# Designing a nanobody against microsporidian D-aminoacyl-tRNA deacylase

The target, D-aminoacyl-tRNA deacylase from Microsporidia: MKVVLQRVKAADVYHEKKSIATIKNGYVLLVGIGKNDTQITIEKMVTKILKYKLFENWKKNIVDKNFEILVLSQFTLFAKFNGNKPDFHDARSHEEAKEHFLQAIETFKSLYDEDKIKNGIFGVHLEIELVNDGPVTIIKEF

The starting nanobody, numbered sequentially along its chain: QVQLVESGGGLVQAGGSLRLSCAASGSIDSLDAMGWYRQAPGKQRELVAAIKLKGKEKYADSVKGRFTLSRDNAKNTVYLQMNSLKPEDTAVYYCNVFLDVRYWGQGTQVTVSS

Backbone model:
């Protein structure tokens, strides 16, 4: 599982120019699901993300701040280039990746306040508008 | 390793009460997410009641007003008080603690006779 975390002041997700999800302070979390990822992989990712101390000079986690998480599927994190065209063969299939994406959302909601967890639409073109706070961008593999 | 031991299950008549206990032992860190799930024969495991991070409680709609969570942090124990039991509450009840991953107990049988 490959994850890109951006700490944000605000974020909006649009599908066909309509806002479908909005957060204020918190994280935009881009989640790429790989072929070998399991529910255990998801649970490890969720607990780590919730524990990272990325606020108040690295002293407070997102739960301490009662901030929001916007979870987005991002299979392109598995891009490999053998030439100029990307290859995504290490990414999970579309149908299985959708199931794991929904499991990641449910897992966040089971541990944290479900009103603080927002998600995008799987498998569609999205436009993301955000204000990165810092900036702080973290790349993590699980 | 974390170990979870459920107790307090058994056979009870409809309208009766039971109190389930879940004692956690081993290396327990700062996450306070704990709860109860149940599984009836031929059905999927479902949430009954949970204490999430920061102590927010959630109950399944089918048990609201009848079941009450409590905990004793000094004993690392979670309780489920089950009142006004119905035959539909018959299931194996599993304790869950969410630390780095989910940890499950072995389950305790609750049988409610009509």
């Amino acid at each position: 599982m490959k994850v890109v975390l951006q700490r944000v002041k605000a974020a909006d997700v649009y599908h066909e120019k309509k806002s479908i999800a909005t957060i204020k302070n918190g994280y935009v979390l881009l989640v790429g699901i790989g072929k070998n990822d399991t529910q255990i992989t998801i649970e490890k990712m969720v607990t780590k993300i919730l524990k990272y101390k990325l606020f108040e000079n690295w002293k407070k986690n997102i739960v301490d701040k009662n901030f929001e998480i916007l979870v987005l599927s991002q299979f392109t994190l598995f891009a490999k280039f053998n030439g100029n065209k990307p290859d995504f063969h290490d990414a999970r299939s579309h149908e299985e990746a959708k199931e794991h994406f929904l499991q990641a959302i449910e897992t966040f909601k089971s541990l944290y306040d479900e009103d603080k967890i927002k998600n995008g639409i799987f498998g569609v073109h999205l436009e993301i508008e955000l204000v990165n706070d810092g900036p702080v961008t973290i790349i993590k593999e699980f | 390793q974390v170990q979870l031991v459920e107790s307090g299950g058994g056979l009870v008549q409809a309208g009766g009460s039971l109190r389930l206990s879940c004692a956690a032992s081993g290396s327990i860190d700062s996450l306070d997410a704990m709860g109860w799930y149940r599984q009836a024969p031929g059905k999927q495991r479902e949430l009954v009641a949970a204490i999430k991070l920061k102590g927010k409680e959630k109950y399944a709609d089918s048990v609201k007003g009848r079941f009450t969570l409590s905990r004793d942090n000094a004993k690392n124990t979670v309780y489920l008080q089950m009142n006004s039991l119905k035959p539909e509450d018959t299931a194996v009840y599993y304790c869950n603690v969410f630390l780095d991953v989910r940890y499950w107990g072995q389950g305790t049988q609750v049988t409610v006779s009509s």

All structures and outcomes here are computed predictions, not experimental measurements.

## 1. D100G

Is the nanobody's D100G variant worth synthesizing for tighter binding?

Result: No, it is predicted to bind far worse. In CDR3, D100 hydrogen-bonds through its backbone to target T47. Glycine could keep that bond, yet the variant cannot be placed reliably, perhaps because this version of the loop tolerates extra flexibility poorly. The starting design stays.

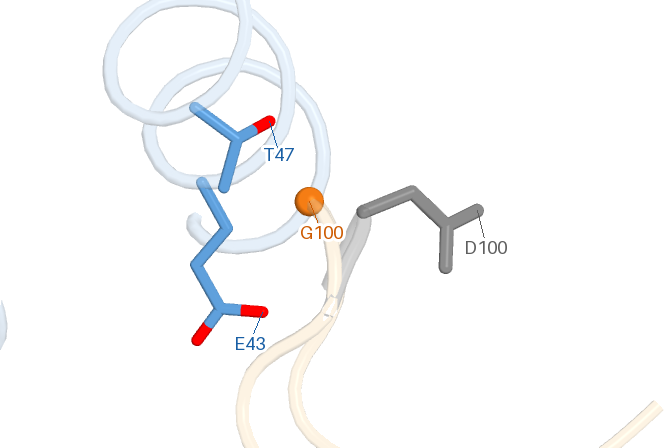
D100G laid onto the starting pose near target E43 and T47, with the old side chain gray, the new one orange and target residues blue. In every panel, a dashed line is a polar contact in that particular model; the text goes by what most predictions agree on, which may be fewer bonds.

## 2. L53F

Can you order L53F without worrying about losing binding?

Result: No, predicted binding drops, so leucine stays. In CDR2, L53 rests against target V63 and L111 and pairs backbone to backbone with the latter. Phenylalanine is also hydrophobic but may be too bulky here, though the variant's pose is too uncertain to tell.

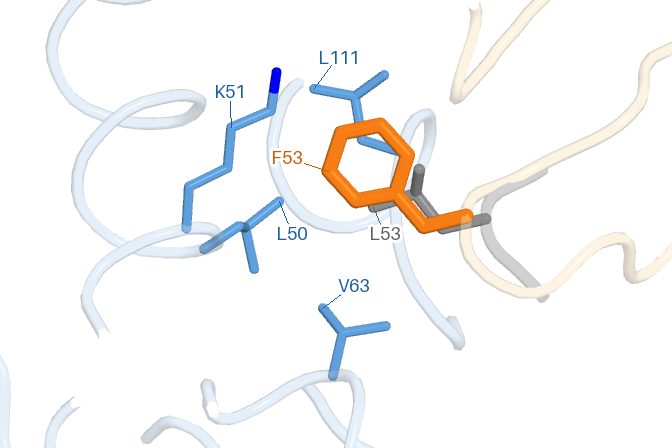
L53F beside target L50, K51, V63 and L111.

## 3. K52D

If K52D were made, would binding suffer?

Result: Yes, binding is expected to suffer, and lysine is kept. K52 in CDR2 hydrogen-bonds to the backbone of target K109 and lies against S110, whereas the shorter aspartate only grazes this region. Binder K58 picks up bonds to the target backbone, but binder K54, K56 and K58 all lose their salt bridges.

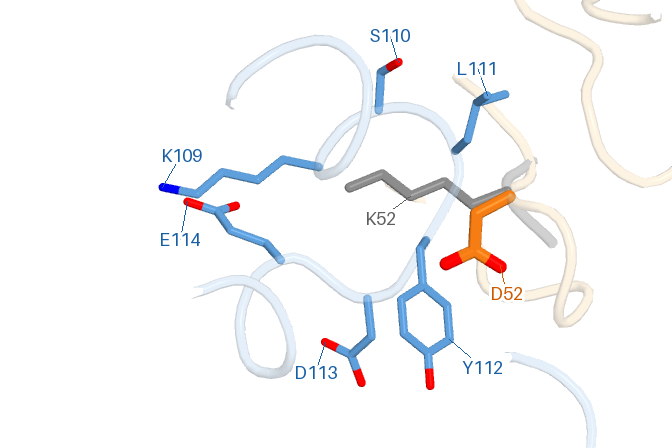
K52D beside the target stretch from K109 to E114.

## 4. K52G and K58H

How should K52G with K58H compare with the best design so far?

Result: Predicted binding is greatly impaired, and neither substitution is kept. The pair removes the lysines that reach the backbone of target K109 and the carboxylate of target E114. No dependable pose emerges, and the two effects cannot be separated.

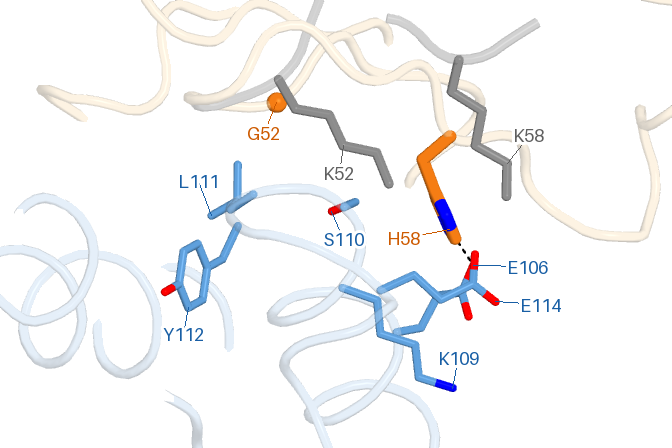
K52G and K58H near target K109, S110 and E114.

## 5. F98W and V101I

Is F98W with V101I worth making if the goal is tighter binding?

Result: Yes, predicted binding improves, and both CDR3 substitutions carry forward. W98 covers target E43, T107 and L111, as phenylalanine does. I101 keeps valine's contacts with target E43 and K44 and also reaches I40. The larger side chains may fill the interface well enough to outweigh the lost salt bridge between binder R102 and target E43, but neither can be credited alone.

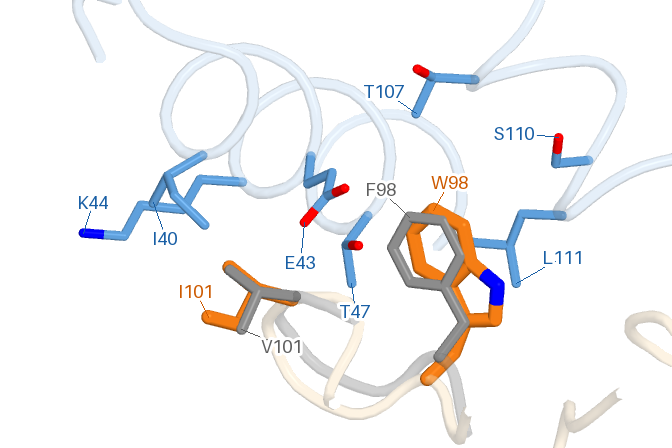
F98W and V101I with target I40, E43, K44, T107 and L111.

## 6. K56E and D100G

Can you order K56E with D100G without risking binding?

Result: Yes, modelled binding holds steady, though the pair is not adopted. K56E turns a CDR2 salt bridge with target D113 into a meeting of like charges, but binder K54 takes over that bridge, possibly compensating. G100 keeps the backbone bond to target T47, so glycine appears tolerable in this setting.

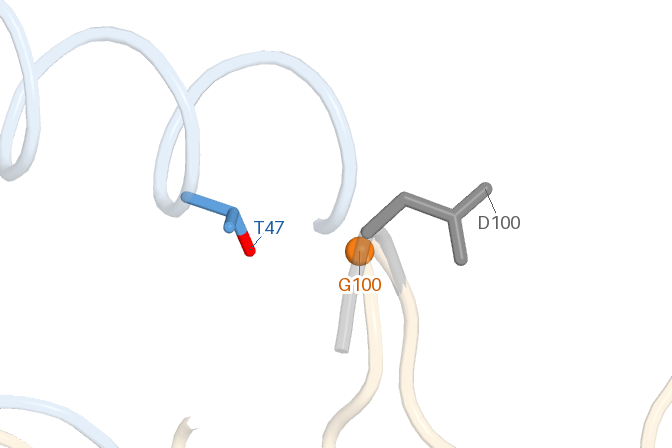
D100G beside target T47.

## 7. L99I and I101L

Would binding suffer with L99I and I101L?

Result: Yes, it is predicted to weaken, so both are dropped. In CDR3, L99 only brushes target T47 and K51, and I99 makes no lasting contact. L101 retains target K44 but loses I40 and E43. This suggests that shape matters at binder position 101, although L99I may contribute.

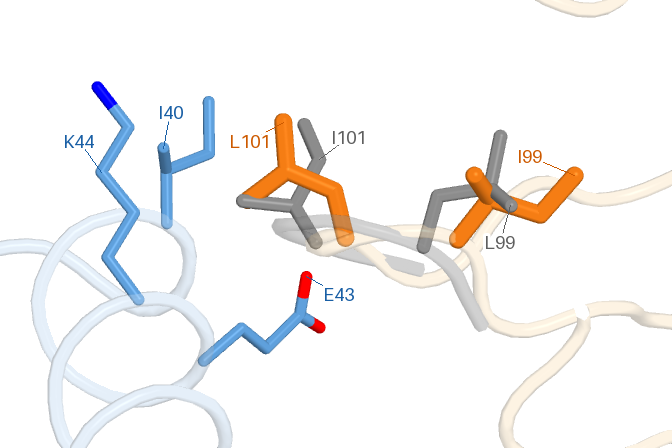
I101L and L99I with target I40, E43 and K44.

## 8. R102L

What is the expected outcome of R102L?

Result: Binding is predicted to be impaired, so arginine stays. R102 in CDR3 hydrogen-bonds to target S110 and, through its own backbone, to target E43. Leucine leans on E43 but makes neither bond, suggesting that a nonpolar contact is a poor replacement here.

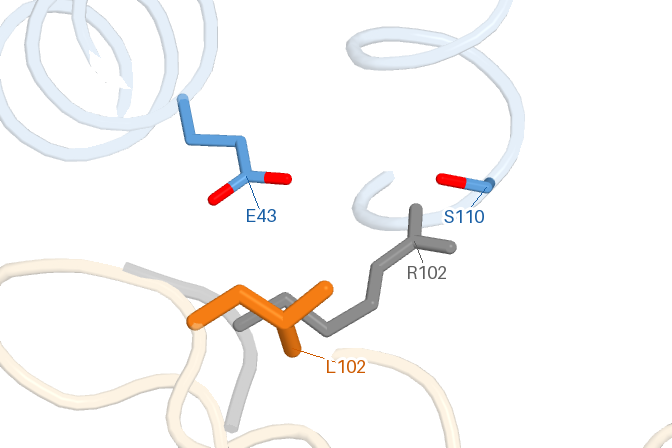
R102L with target E43 and S110.

## 9. E57L

Is E57L worth synthesizing for tighter binding?

Result: Probably not, as predicted binding looks unchanged. Neither glutamate nor leucine at this CDR2 position keeps in contact with the target, which may explain why removing the charge matters little. E57 stays.

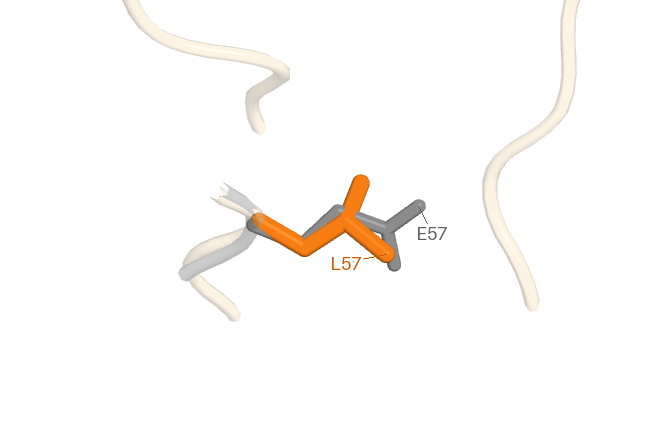
E57L, with no target residue close enough to be drawn.

## 10. K52S

Can you order K52S and expect to keep binding?

Result: No, computed binding drops, and lysine remains. In the best design so far, K52 bonds to the backbone of target K109, touches S110 and forms a salt bridge with E114. Serine is polar but apparently too short, and only skims the surface. Binder K54 finds new contacts, while binder K58 loses its bridge to target E114.

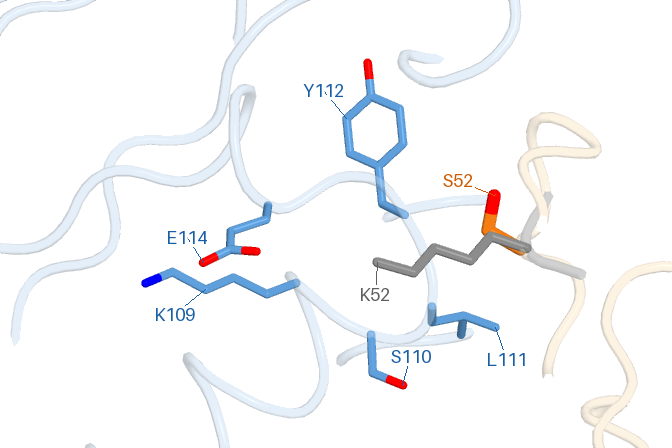
K52S near target K109, S110, Y112 and E114.

## 11. M34V and D100G

If M34V and D100G were made, would binding suffer?

Result: No, predicted binding actually improves, and both carry forward. Position 34 in CDR1 has no stable target contact before or after, and G100 preserves the backbone bond to target T47. Elsewhere, binder K52 gains contact with target L111 and a bond to the backbone of Y112.

The substituted residues' own contacts do not explain the gain, which may come from how the loops settle. D100G fares very badly alone in the starting design, so its effect seems to depend on the surrounding sequence.

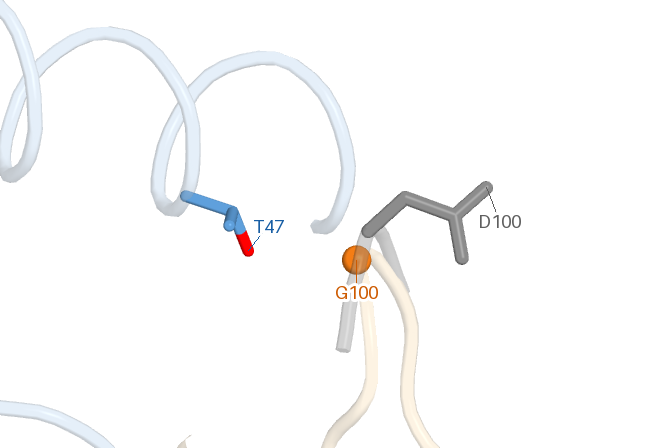
D100G next to target T47.

## 12. K52R and I101D

How should K52R with I101D fare against the best design so far?

Result: Expected binding is severely impaired, with no trustworthy pose, and both are discarded. Arginine keeps the charge but may not reproduce lysine's bonds to the backbone of target K109 and Y112. Aspartate puts a negative charge where isoleucine nestles against target I40, E43 and K44. Either or both could be responsible.

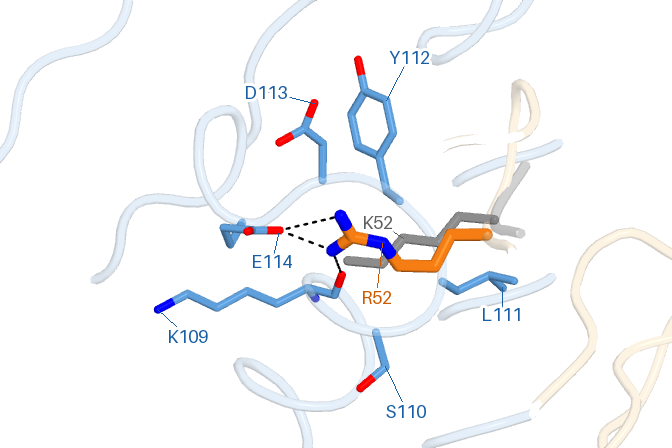
K52R beside the target stretch from K109 to E114.

## 13. D32I and I101T

Is D32I with I101T worth making for tighter binding?

Result: No, it is predicted to bind far worse and is set aside. D32I removes a CDR1 salt bridge to target K51, while I101T offers a smaller, more polar side chain to target I40, E43 and K44. Both are plausible costs, but the variant's placement is too uncertain to show what happens.

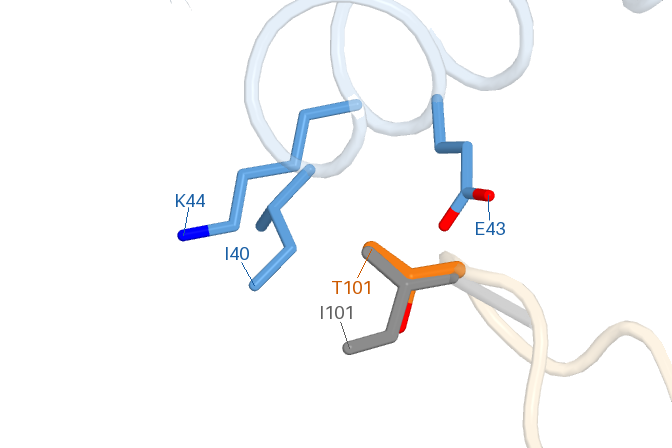
I101T with target I40, E43 and K44.

## 14. K54G

Can you order K54G without worrying about losing binding?

Result: Yes, binding is predicted to improve, and G54 carries forward. K54 in CDR2 lies against target V63 and D64 and forms a salt bridge with the latter, whereas glycine scarcely reaches V63. Binder K52 also loses its contact with target S110. These losses do not explain the gain, though glycine might let the loop turn with less strain.

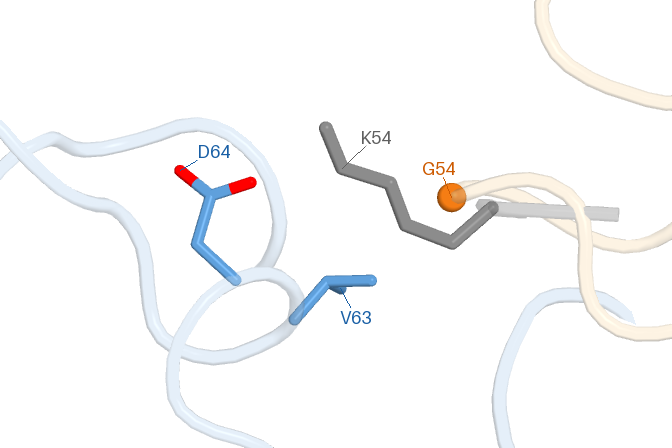
K54G beside target V63 and D64.

## 15. K52G and W98F

Would K52G with W98F hurt binding?

Result: Yes, modelled binding suffers greatly, and neither is kept. Glycine removes the side chain that bonds to the backbone of target K109 and Y112, and phenylalanine shrinks the ring system over target E43, T107 and L111. No reliable pose is found. Earlier variants make K52G a likely cause, but this pair does not isolate it.

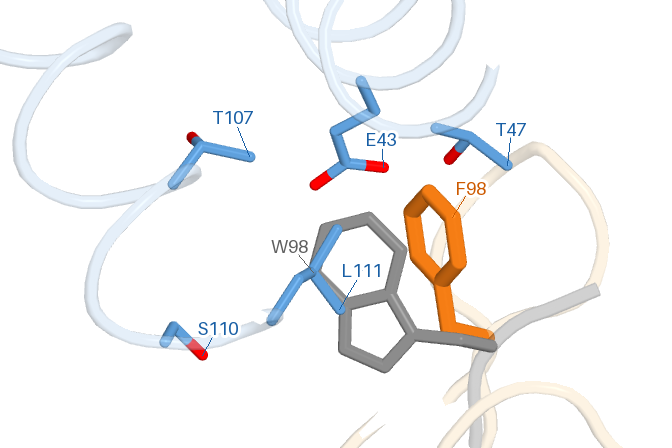
W98F with target E43, T107 and L111.

## 16. E57L

What should you expect from E57L in the current design?

Result: Predicted binding is comparable to the best design so far, which is retained. Again, neither side chain at binder position 57 engages the target consistently. The salt bridge from binder K58 to target E114 disappears without an evident net cost.

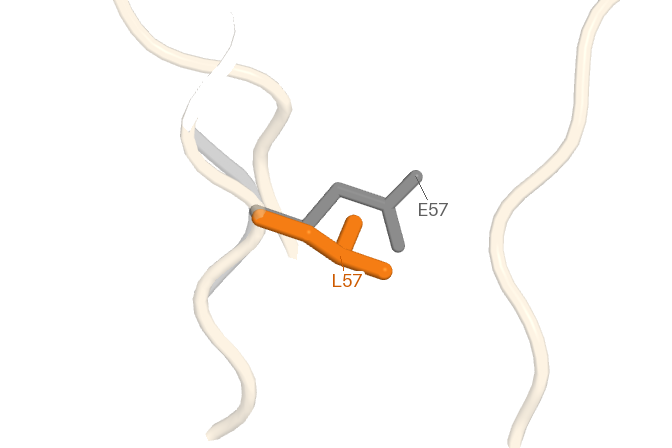
E57L, with no target residue near enough to appear.

## 17. D32Q and G100Y

Is D32Q with G100Y worth synthesizing for tighter binding?

Result: No, it is expected to bind worse and is not adopted. Q32 trades the salt bridge with target K51 for a hydrogen bond. Y100 keeps the backbone bond to target T47 and adds contact with K44. The lost charge pairing, or strain from replacing glycine, may outweigh that added contact.

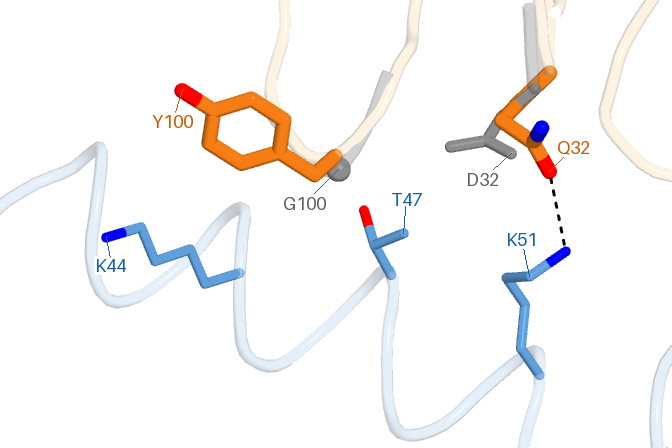
G100Y and D32Q with target K44, T47 and K51.

## The final design and what the target favors

The best design overall: QVQLVESGGGLVQAGGSLRLSCAASGSIDSLDAVGWYRQAPGKQRELVAAIKLGGKEKYADSVKGRFTLSRDNAKNTVYLQMNSLKPEDTAVYYCNVWLGIRYWGQGTQVTVSS

It carries M34V, K54G, F98W, D100G and V101I, has a confidently modelled interface, and is predicted to bind far better than the start.

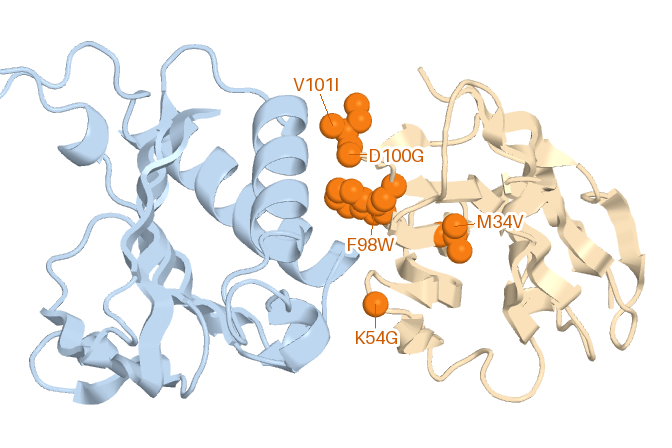
The final complex, with the target pale blue, the binder pale orange and the side chains that differ from the start as orange spheres.

In CDR3, the predictions favor hydrophobic side chains shaped to the target's helices: tryptophan at 98 against target E43, T107 and L111, together with isoleucine at 101 against target I40, E43 and K44. Binder position 100 holds target T47 through its backbone, so glycine can suffice in a suitable context. Arginine at binder position 102 supplies a hydrogen bond to target S110.

In CDR2, they favor lysine at 52, long enough to bond to the backbone of target K109 and Y112, leucine at 53 against target L50, V63 and L111, and glycine over lysine at 54. Binder D32, K56 and K58 complement the charges of target K51, D113 and E114, respectively, although not every salt bridge appears necessary.

The predictions argue against phenylalanine at binder position 53 and leucine at 102. Above all, they discourage replacing binder K52, since every variant that does so fares worse. Replacing binder D32 or I101 also looks risky, though that evidence comes only from paired substitutions.